Q: The target is cytidine deaminase: MTPEQLLALAAEAAERSYSPYSSFRVGAAIVDADGGVHTGTNIENAAFGASVCAETNAITTAAGQGVRAIRTVAVVCLDGDLCTPCGNCRQVMREFGVERVIMRDAEGNPYEMSLDDLLPRSFGPEAL

The starting nanobody, numbered sequentially along its chain, is: EVQLVESGGGLVQAGGSLRLSCVASGIISGSSLMAWYRQPPGNERDWVATIFRGRPVYADSVKGRFTVSRDNAKNTLYLQMNSLEPEDTATYYCWDDYNQIWGQGTLVTVSS

Predicted structure:
């Protein structure tokens, strides 16, 4: 799977966003430890604390299928310049061992960083 | 044992069209990801198009000119290539994510 391919899959998933409150469509594409691909999109709620980010939607969908390890997460925002995972989604990604996060830079090119670079101070299972 | 066999490559003039086929000999998942990649002479293998659960996505360089489709009854993945340019010259490879396998490739040459 290439970064461009994963970002295209994420963008396609974002078309199914439920975002009536923000109008901000986000999509995610993830690769599990066995190479399986899953997608997700943001699902908003009027009680904002019940909203689900695209990354969490994709990861929990995969986890519901029995997946317990995710290698790579790509995230795309259709309605803004840049899209980075929120703090809550970064914690969800850490729980499942995500190593690589793929986004678009300001020019629209694939941009990759490690989860450690995104969440340098994180609470993980090993802290318990 | 699954094998992927690409066909339909050849020499075509710029502006022309070709249709590539990739036939699977064995069990593939109809809901799994299949893709086309290409390797231009002397370059790395680049992603071209993907079909996943019946939904196509394309690299920017081919969007609007190429169409990926899949016929599960025939175990066949297609790539319709229109408005071909010399920059489309490459060996085209089929990928099946379920089995994690490549085809052997089919050469497409676009002359100016």
């Amino acid at each position: 799977m290439t970064p461009e391919q994963l970002l295209a899959l994420a963008a396609e998933a974002a078309e199914r966003s439920y975002s009536p409150y923000s109008s901000f469509r986000v999509g995610a594409a993830i690769v599990d430890a066995d190479g399986g691909v899953h997608t997700g999109t943001n699902i908003e709620n009027a009680a904002f604390g019940a909203s689900v980010c695209a990354e969490t939607n994709a990861i929990t969908t995969a986890a519901g299928q029995g997946v317990r390890a995710i290698r790579t997460v790509a995230v795309v925002c259709l309605d803004g310049d840049l899209c980075t995972p929120c703090g809550n989604c970064r914690q969800v990604m850490r729980e499942f061992g995500v190593e690589r996060v793929i986004m678009r830079d300001a020019e629209g090119n694939p941009y990759e960083m490690s989860l450690d670079d995104l969440l340098p101070r994180s609470f993980g299972p090993e802290a318990l | 044992e699954v094998q992927l066999v690409e066909s339909g490559g050849g020499l075509v003039q710029a502006g022309g069209s070709l249709r590539l086929s990739c036939v699977a000999s064995g069990i593939i998942s109809g809901s799994s990801l299949m893709a086309w990649y290409r390797q231009p002479p002397g370059n790395e293998r680049d992603w071209v198009a993907t079909i996943f659960r019946g939904r196509p996505v394309y690299a920017d360089s081919v969007k609007g000119r190429f169409t990926v489709s899949r016929d599960n009854a025939k175990n066949t993945l297609y790539l319709q290539m229109n408005s071909l340019e010399p920059e489309d010259t490459a060996t085209y490879y089929c990928w099946d994510d379920y089995n994690q396998i490549w085809g052997q490739g089919t050469l497409v040459t676009v002359s100016s």

All structures and binding outcomes here are computed, not measured.

Is the binder's Arg55Tyr variant predicted to bind more strongly or more weakly than the starting design?

A: Much more weakly. Arg55, in CDR2, lies against the target's helical Glu12 and Arg16 and forms a salt bridge with Glu12. Tyrosine yields no reliable pose, perhaps because a rigid, neutral ring cannot replace that charge pairing.

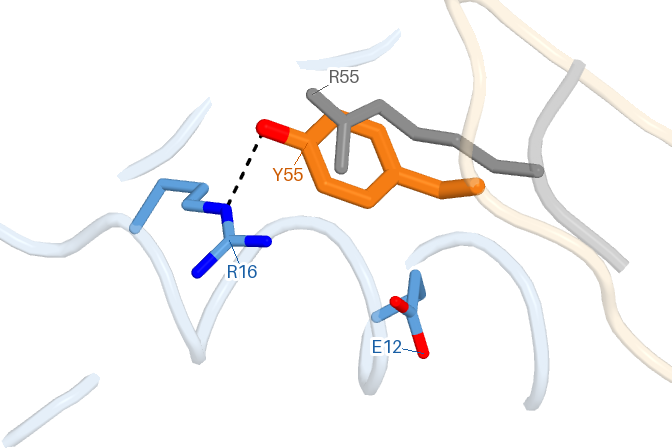
Arg55Tyr beside target Glu12 and Arg16, with the old side chain gray, the new one orange and target residues blue. In every panel, a dashed line is a polar contact in that particular model; the discussion ignores those that don't recur across predictions.

Q: Is Asp97Glu expected to be deleterious to binding?

A: No, it is predicted to be advantageous. In CDR3, Asp97 only grazes the target's Gly35 and Val37, whereas glutamate rests against Val37, probably thanks to its extra methylene. This design becomes the running best.

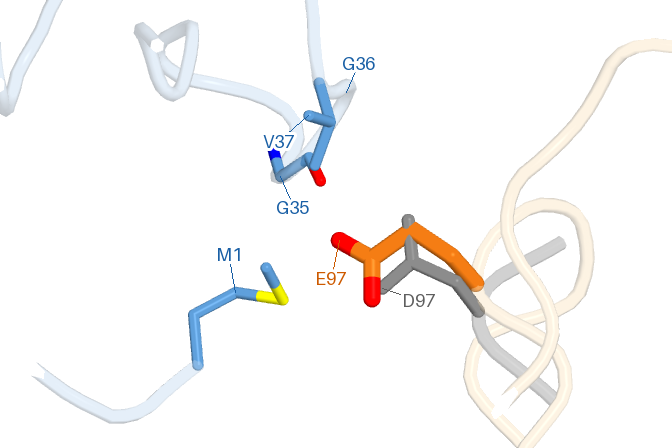
Asp97Glu near target Gly35, Gly36 and Val37.

Q: Tighter or looser predicted binding after Leu33Tyr?

A: Far looser. Leu33, in CDR1, nestles against the target's hydrophobic Met1 and Val37. The tyrosine design has no dependable placement, suggesting that a long, flat ring fits this spot poorly.

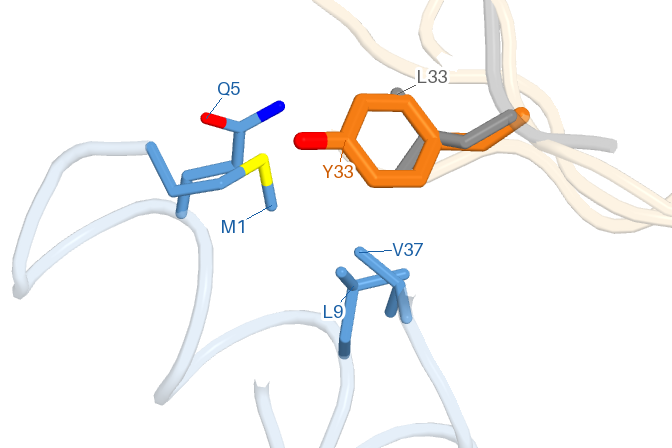
Leu33Tyr, overlaid on the earlier pose, near target Met1 and Val37.

Q: Evaluate Leu33Met: is it modelled as a better, worse or equivalent binder?

A: A much worse binder. Methionine is hydrophobic and close to leucine in size, yet no convincing complex emerges. Leucine's branched shape may matter against target Met1 and Val37.

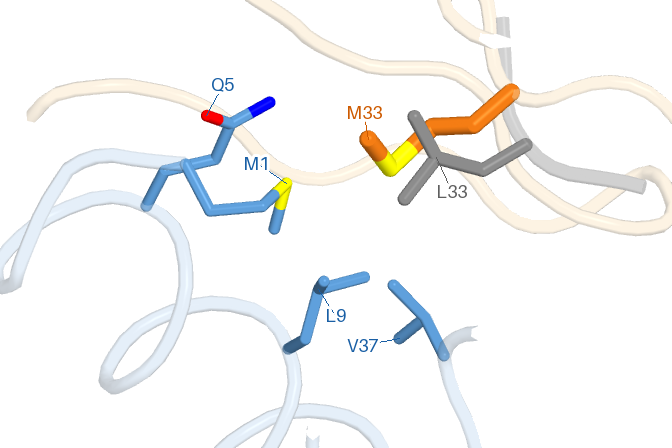
Leu33Met near target Met1 and Val37.

Q: With Ala35Tyr, is predicted binding tightened or loosened?

A: Greatly loosened, by the look of it. Ala35, in CDR1, just brushes the target's Gln5, and tyrosine leaves the pose uncertain. A large ring may crowd Gln5, which hydrogen-bonds to the binder's Tyr37 and Thr50.

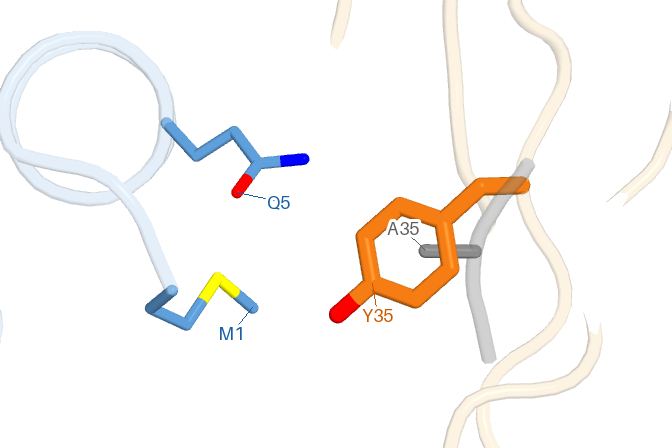
Ala35Tyr near target Met1 and Gln5.

Q: Is the Phe52Lys variant a stronger or weaker predicted binder than the running best?

A: Far weaker. Phe52, in CDR2, spans the target's helical Leu9 and its strand residues Val37 and Thr39. Lysine gives no trustworthy pose, plausibly because it trades a broad ring for a charge on a mostly nonpolar patch.

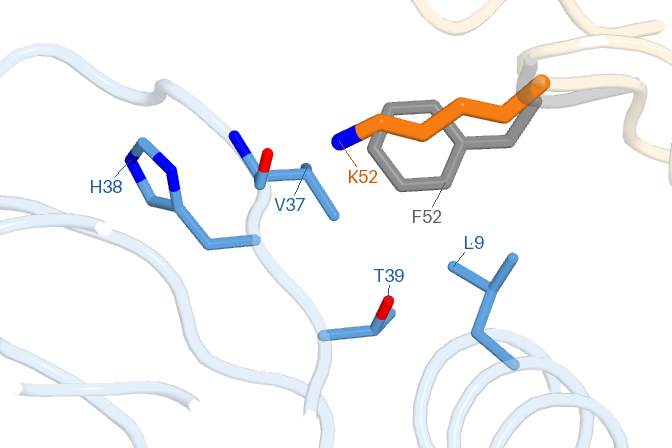
Phe52Lys, overlaid on the earlier pose, near target Leu9, Val37 and Thr39.

Q: Is Val57Phe deleterious to modelled binding?

A: Yes, severely. Val57, in CDR2, sits against Ala8, Leu9 and Glu12 on the target's helix. With phenylalanine the complex is not confidently placed, and the ring may be too large for that seat.

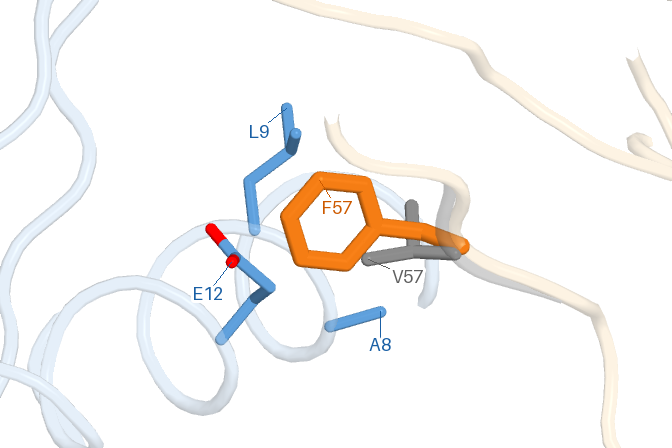
Val57Phe, overlaid on the earlier pose, near target Ala8, Leu9 and Glu12.

Q: Is binding expected to be tighter or looser after Thr50Arg?

A: Much looser. Thr50, in CDR2, hydrogen-bonds to the target's Gln5. Arginine produces no credible arrangement. It can donate hydrogen bonds too, but is probably too long for a place so close to the helix.

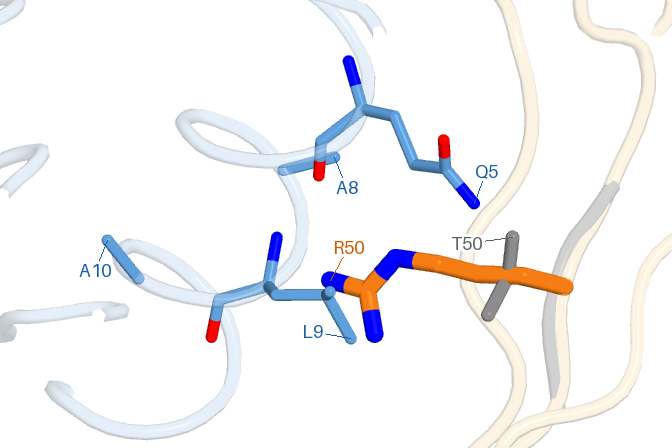
Thr50Arg, overlaid on the earlier pose, near target Gln5, Ala8 and Leu9.

Q: Evaluate Val57Ile: better, worse or equivalent in the predictions?

A: Far worse. Isoleucine adds just one carbon, yet the pose becomes unreliable. The fit against target Ala8, Leu9 and Glu12 may be very snug, though the contacts alone do not explain so large a drop.

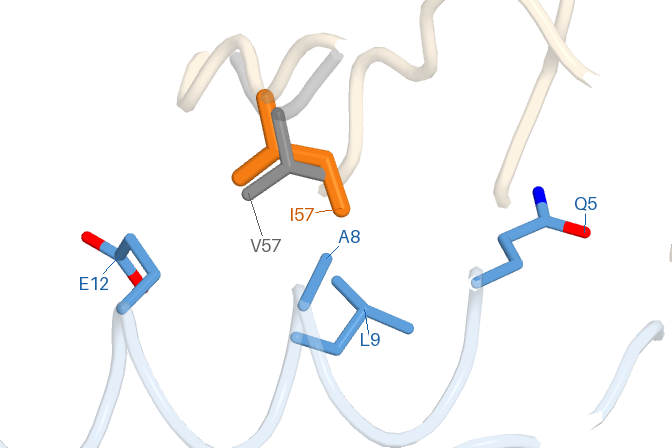
Val57Ile near target Ala8, Leu9 and Glu12.

Q: With Glu97Lys, is modelled binding tightened or loosened?

A: Sharply loosened, it seems. Glu97 leans on the target's Val37, while the lysine design finds no settled pose. A positive charge may be unwelcome here, although glutamate has no salt bridge to lose.

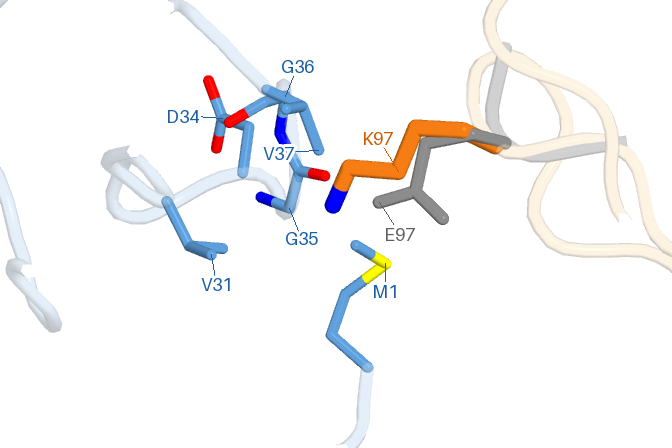
Glu97Lys, overlaid on the earlier pose, near target Met1, Asp34 and Val37.

Q: Is the Leu33Val variant predicted to be stronger or weaker than the running best?

A: Much weaker. Valine still touches the target's Met1 and Val37, but the binder's Glu97 moves from Val37 to Met1, and its Asp60 loses a backbone hydrogen bond with target Glu4. The shorter side chain may change how the whole binder sits.

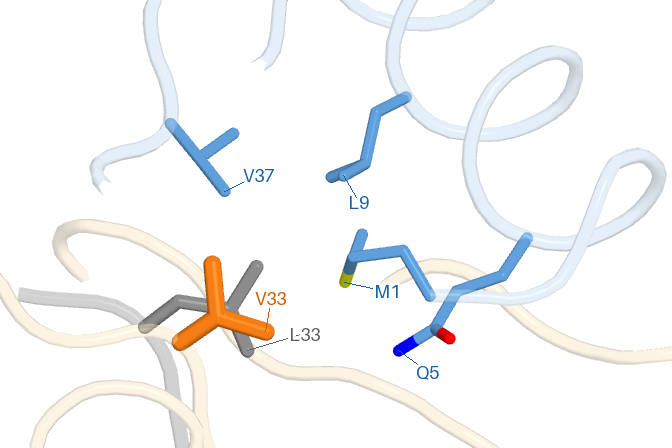
Leu33Val near target Met1 and Val37.

Q: Is Glu97Tyr predicted to be deleterious to binding?

A: No, advantageous. Where glutamate rests only on the target's Val37, tyrosine covers Met1, Gly35 and Val37 and hydrogen-bonds to the Gly35 backbone. The binder's Tyr98 gains a hydrogen bond to the target's Val37 backbone, while the one between binder Asp60 and target Glu4 disappears. Glycine leaves a strand's backbone exposed, which likely suits a flat ring with a polar tip. This design is the new running best.

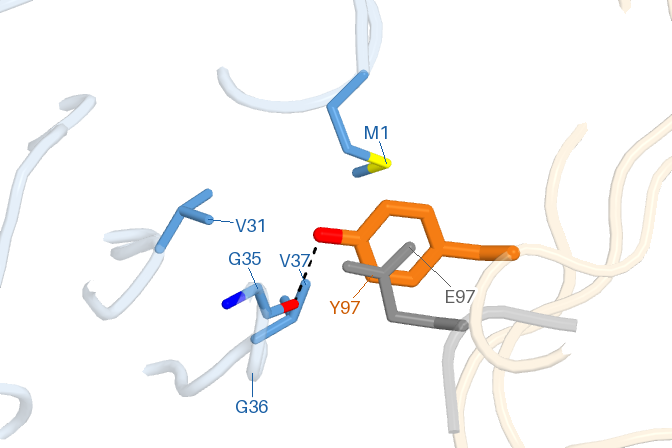
Glu97Tyr near target Met1, Gly35 and Val37.

Q: Tighter or looser computed binding after Trp95Leu?

A: Far looser. Trp95, in CDR3, lies against Met1 in the target's terminal loop, and leucine keeps no consistent contact. The binder's Leu33 also loses Met1, and Tyr97 stops packing against Gly35 and Val37, so the large ring seems to brace its neighbours.

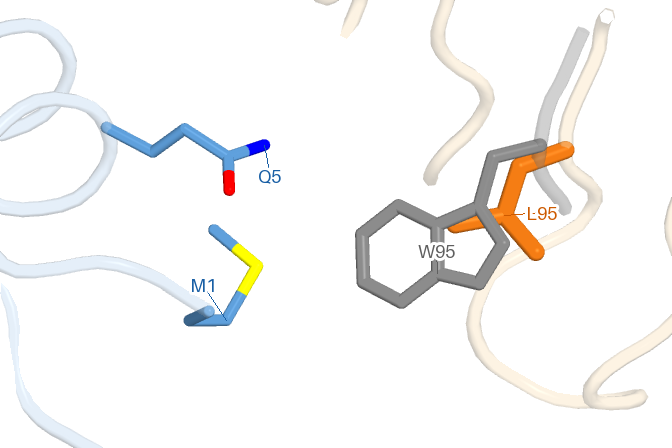
Trp95Leu near target Met1 and Gln5.

Q: Evaluate Tyr97Val: a better, worse or equivalent predicted binder?

A: A much worse one, with no well-defined pose. Valine presumably lacks the reach to span target Met1, Gly35 and Val37, and its side chain cannot hydrogen-bond to the Gly35 backbone.

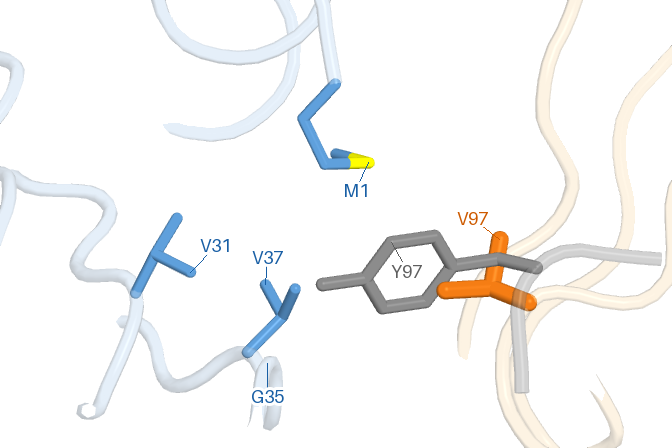
Tyr97Val near target Met1, Gly35 and Val37.

Q: With Tyr97His, is predicted binding tightened or loosened?

A: Loosened, apparently, though less than with valine. Histidine keeps the contact with target Met1 and the hydrogen bond to Gly35, but no longer packs against Gly35 or Val37. The binder's Tyr98 also loses its hydrogen bond. The smaller ring seems to do only part of tyrosine's job.

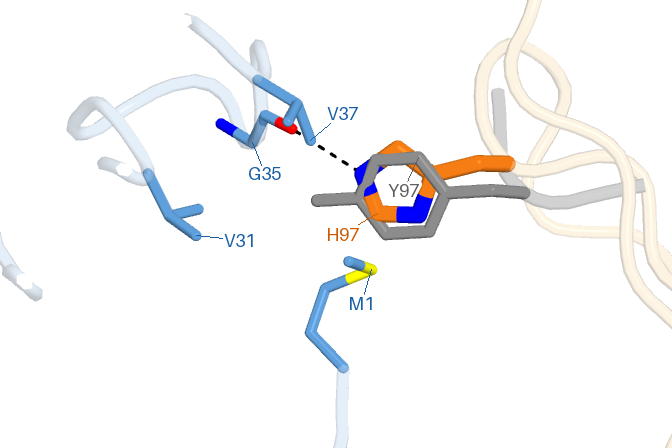
Tyr97His near target Met1, Gly35 and Val37.

Q: Is the Arg55Gln variant modelled as stronger or weaker than the running best?

A: Weaker. Glutamine still touches the target's Glu12, but gives up the salt bridge and the contact with Arg16. Pairing with Glu12 apparently outweighs the cost of having a positive charge near Arg16.

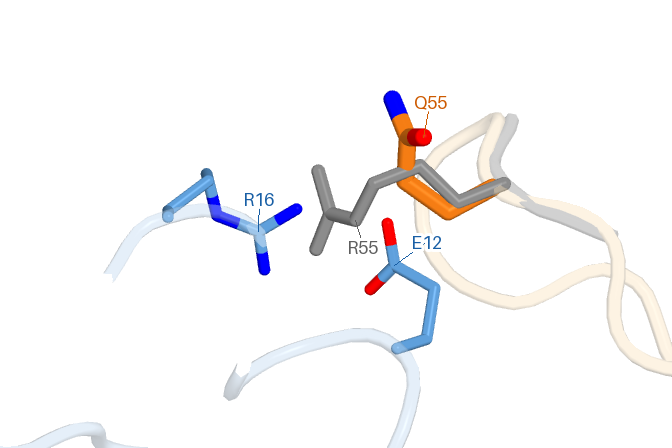
Arg55Gln beside target Glu12 and Arg16.

Q: Is Leu33Glu expected to be deleterious?

A: Yes, strongly, and no reliable complex is predicted. Replacing leucine with a carboxylate between target Met1 and Val37 probably puts a charge in nonpolar surroundings.

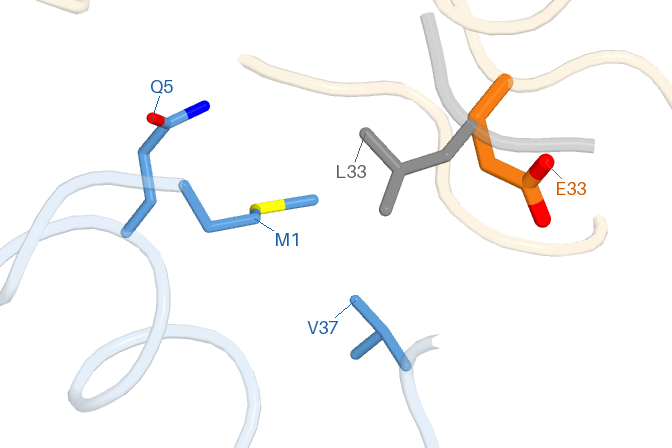
Leu33Glu near target Met1 and Val37.

Q: Tighter or looser predicted binding after Val57Thr?

A: Much looser, with the binder's placement in doubt. Threonine has nearly valine's shape but swaps a methyl for a hydroxyl, suggesting that the seat on target Ala8, Leu9 and Glu12 needs nonpolar character as well as the proper size.

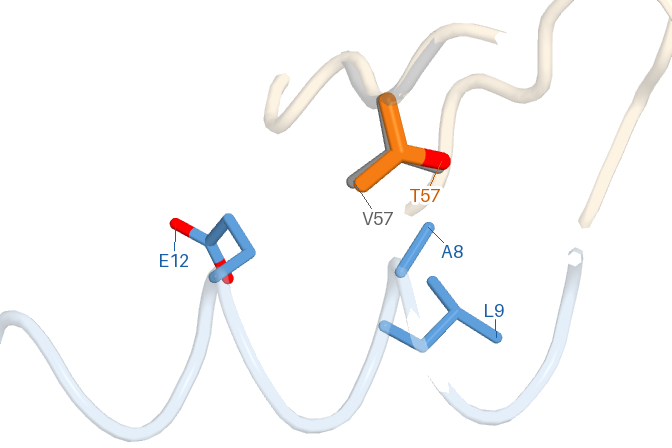
Val57Thr, overlaid on the earlier pose, near target Ala8, Leu9 and Glu12.

Q: Which design is best overall?

A: The one whose only net substitution is Asp97Tyr, reached through glutamate. It is predicted to bind far better than the start, with moderate confidence in its interface.

Its sequence is: EVQLVESGGGLVQAGGSLRLSCVASGIISGSSLMAWYRQPPGNERDWVATIFRGRPVYADSVKGRFTVSRDNAKNTLYLQMNSLEPEDTATYYCWDYYNQIWGQGTLVTVSS

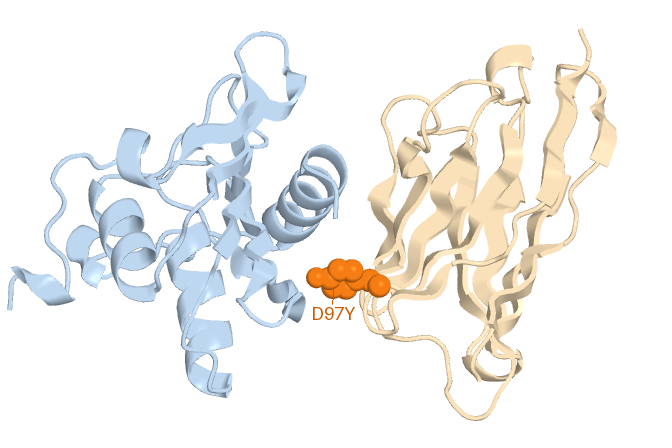
The final complex, with the target pale blue, the binder pale orange and the Asp97Tyr side chain as orange spheres.

Q: What does this target want from a binder?

A: The predictions favor closely fitted nonpolar side chains with a few polar anchors. Along the target's helix, the binder's Val57 supplies a small hydrophobic contact, Arg55 a positive partner for Glu12, and Thr50 a short hydrogen-bonding group for Gln5, beside a small Ala35. Framework Tyr37 and Trp47 also meet this helix, though neither is varied.

Toward the target's Met1 and strand, the predictions favor leucine at binder position 33 and large aromatics at 52 and 95. At 97 they favor tyrosine, which offers both broad packing and a hydrogen bond to the target's backbone, supported by Tyr98.

They disfavor added bulk at 35, 50 and 57, charges at 33 and 52, a neutral residue at 55, a smaller one at 95, and lysine or valine at 97. Even conservative substitutions at 33 and 57 are predicted to cost heavily.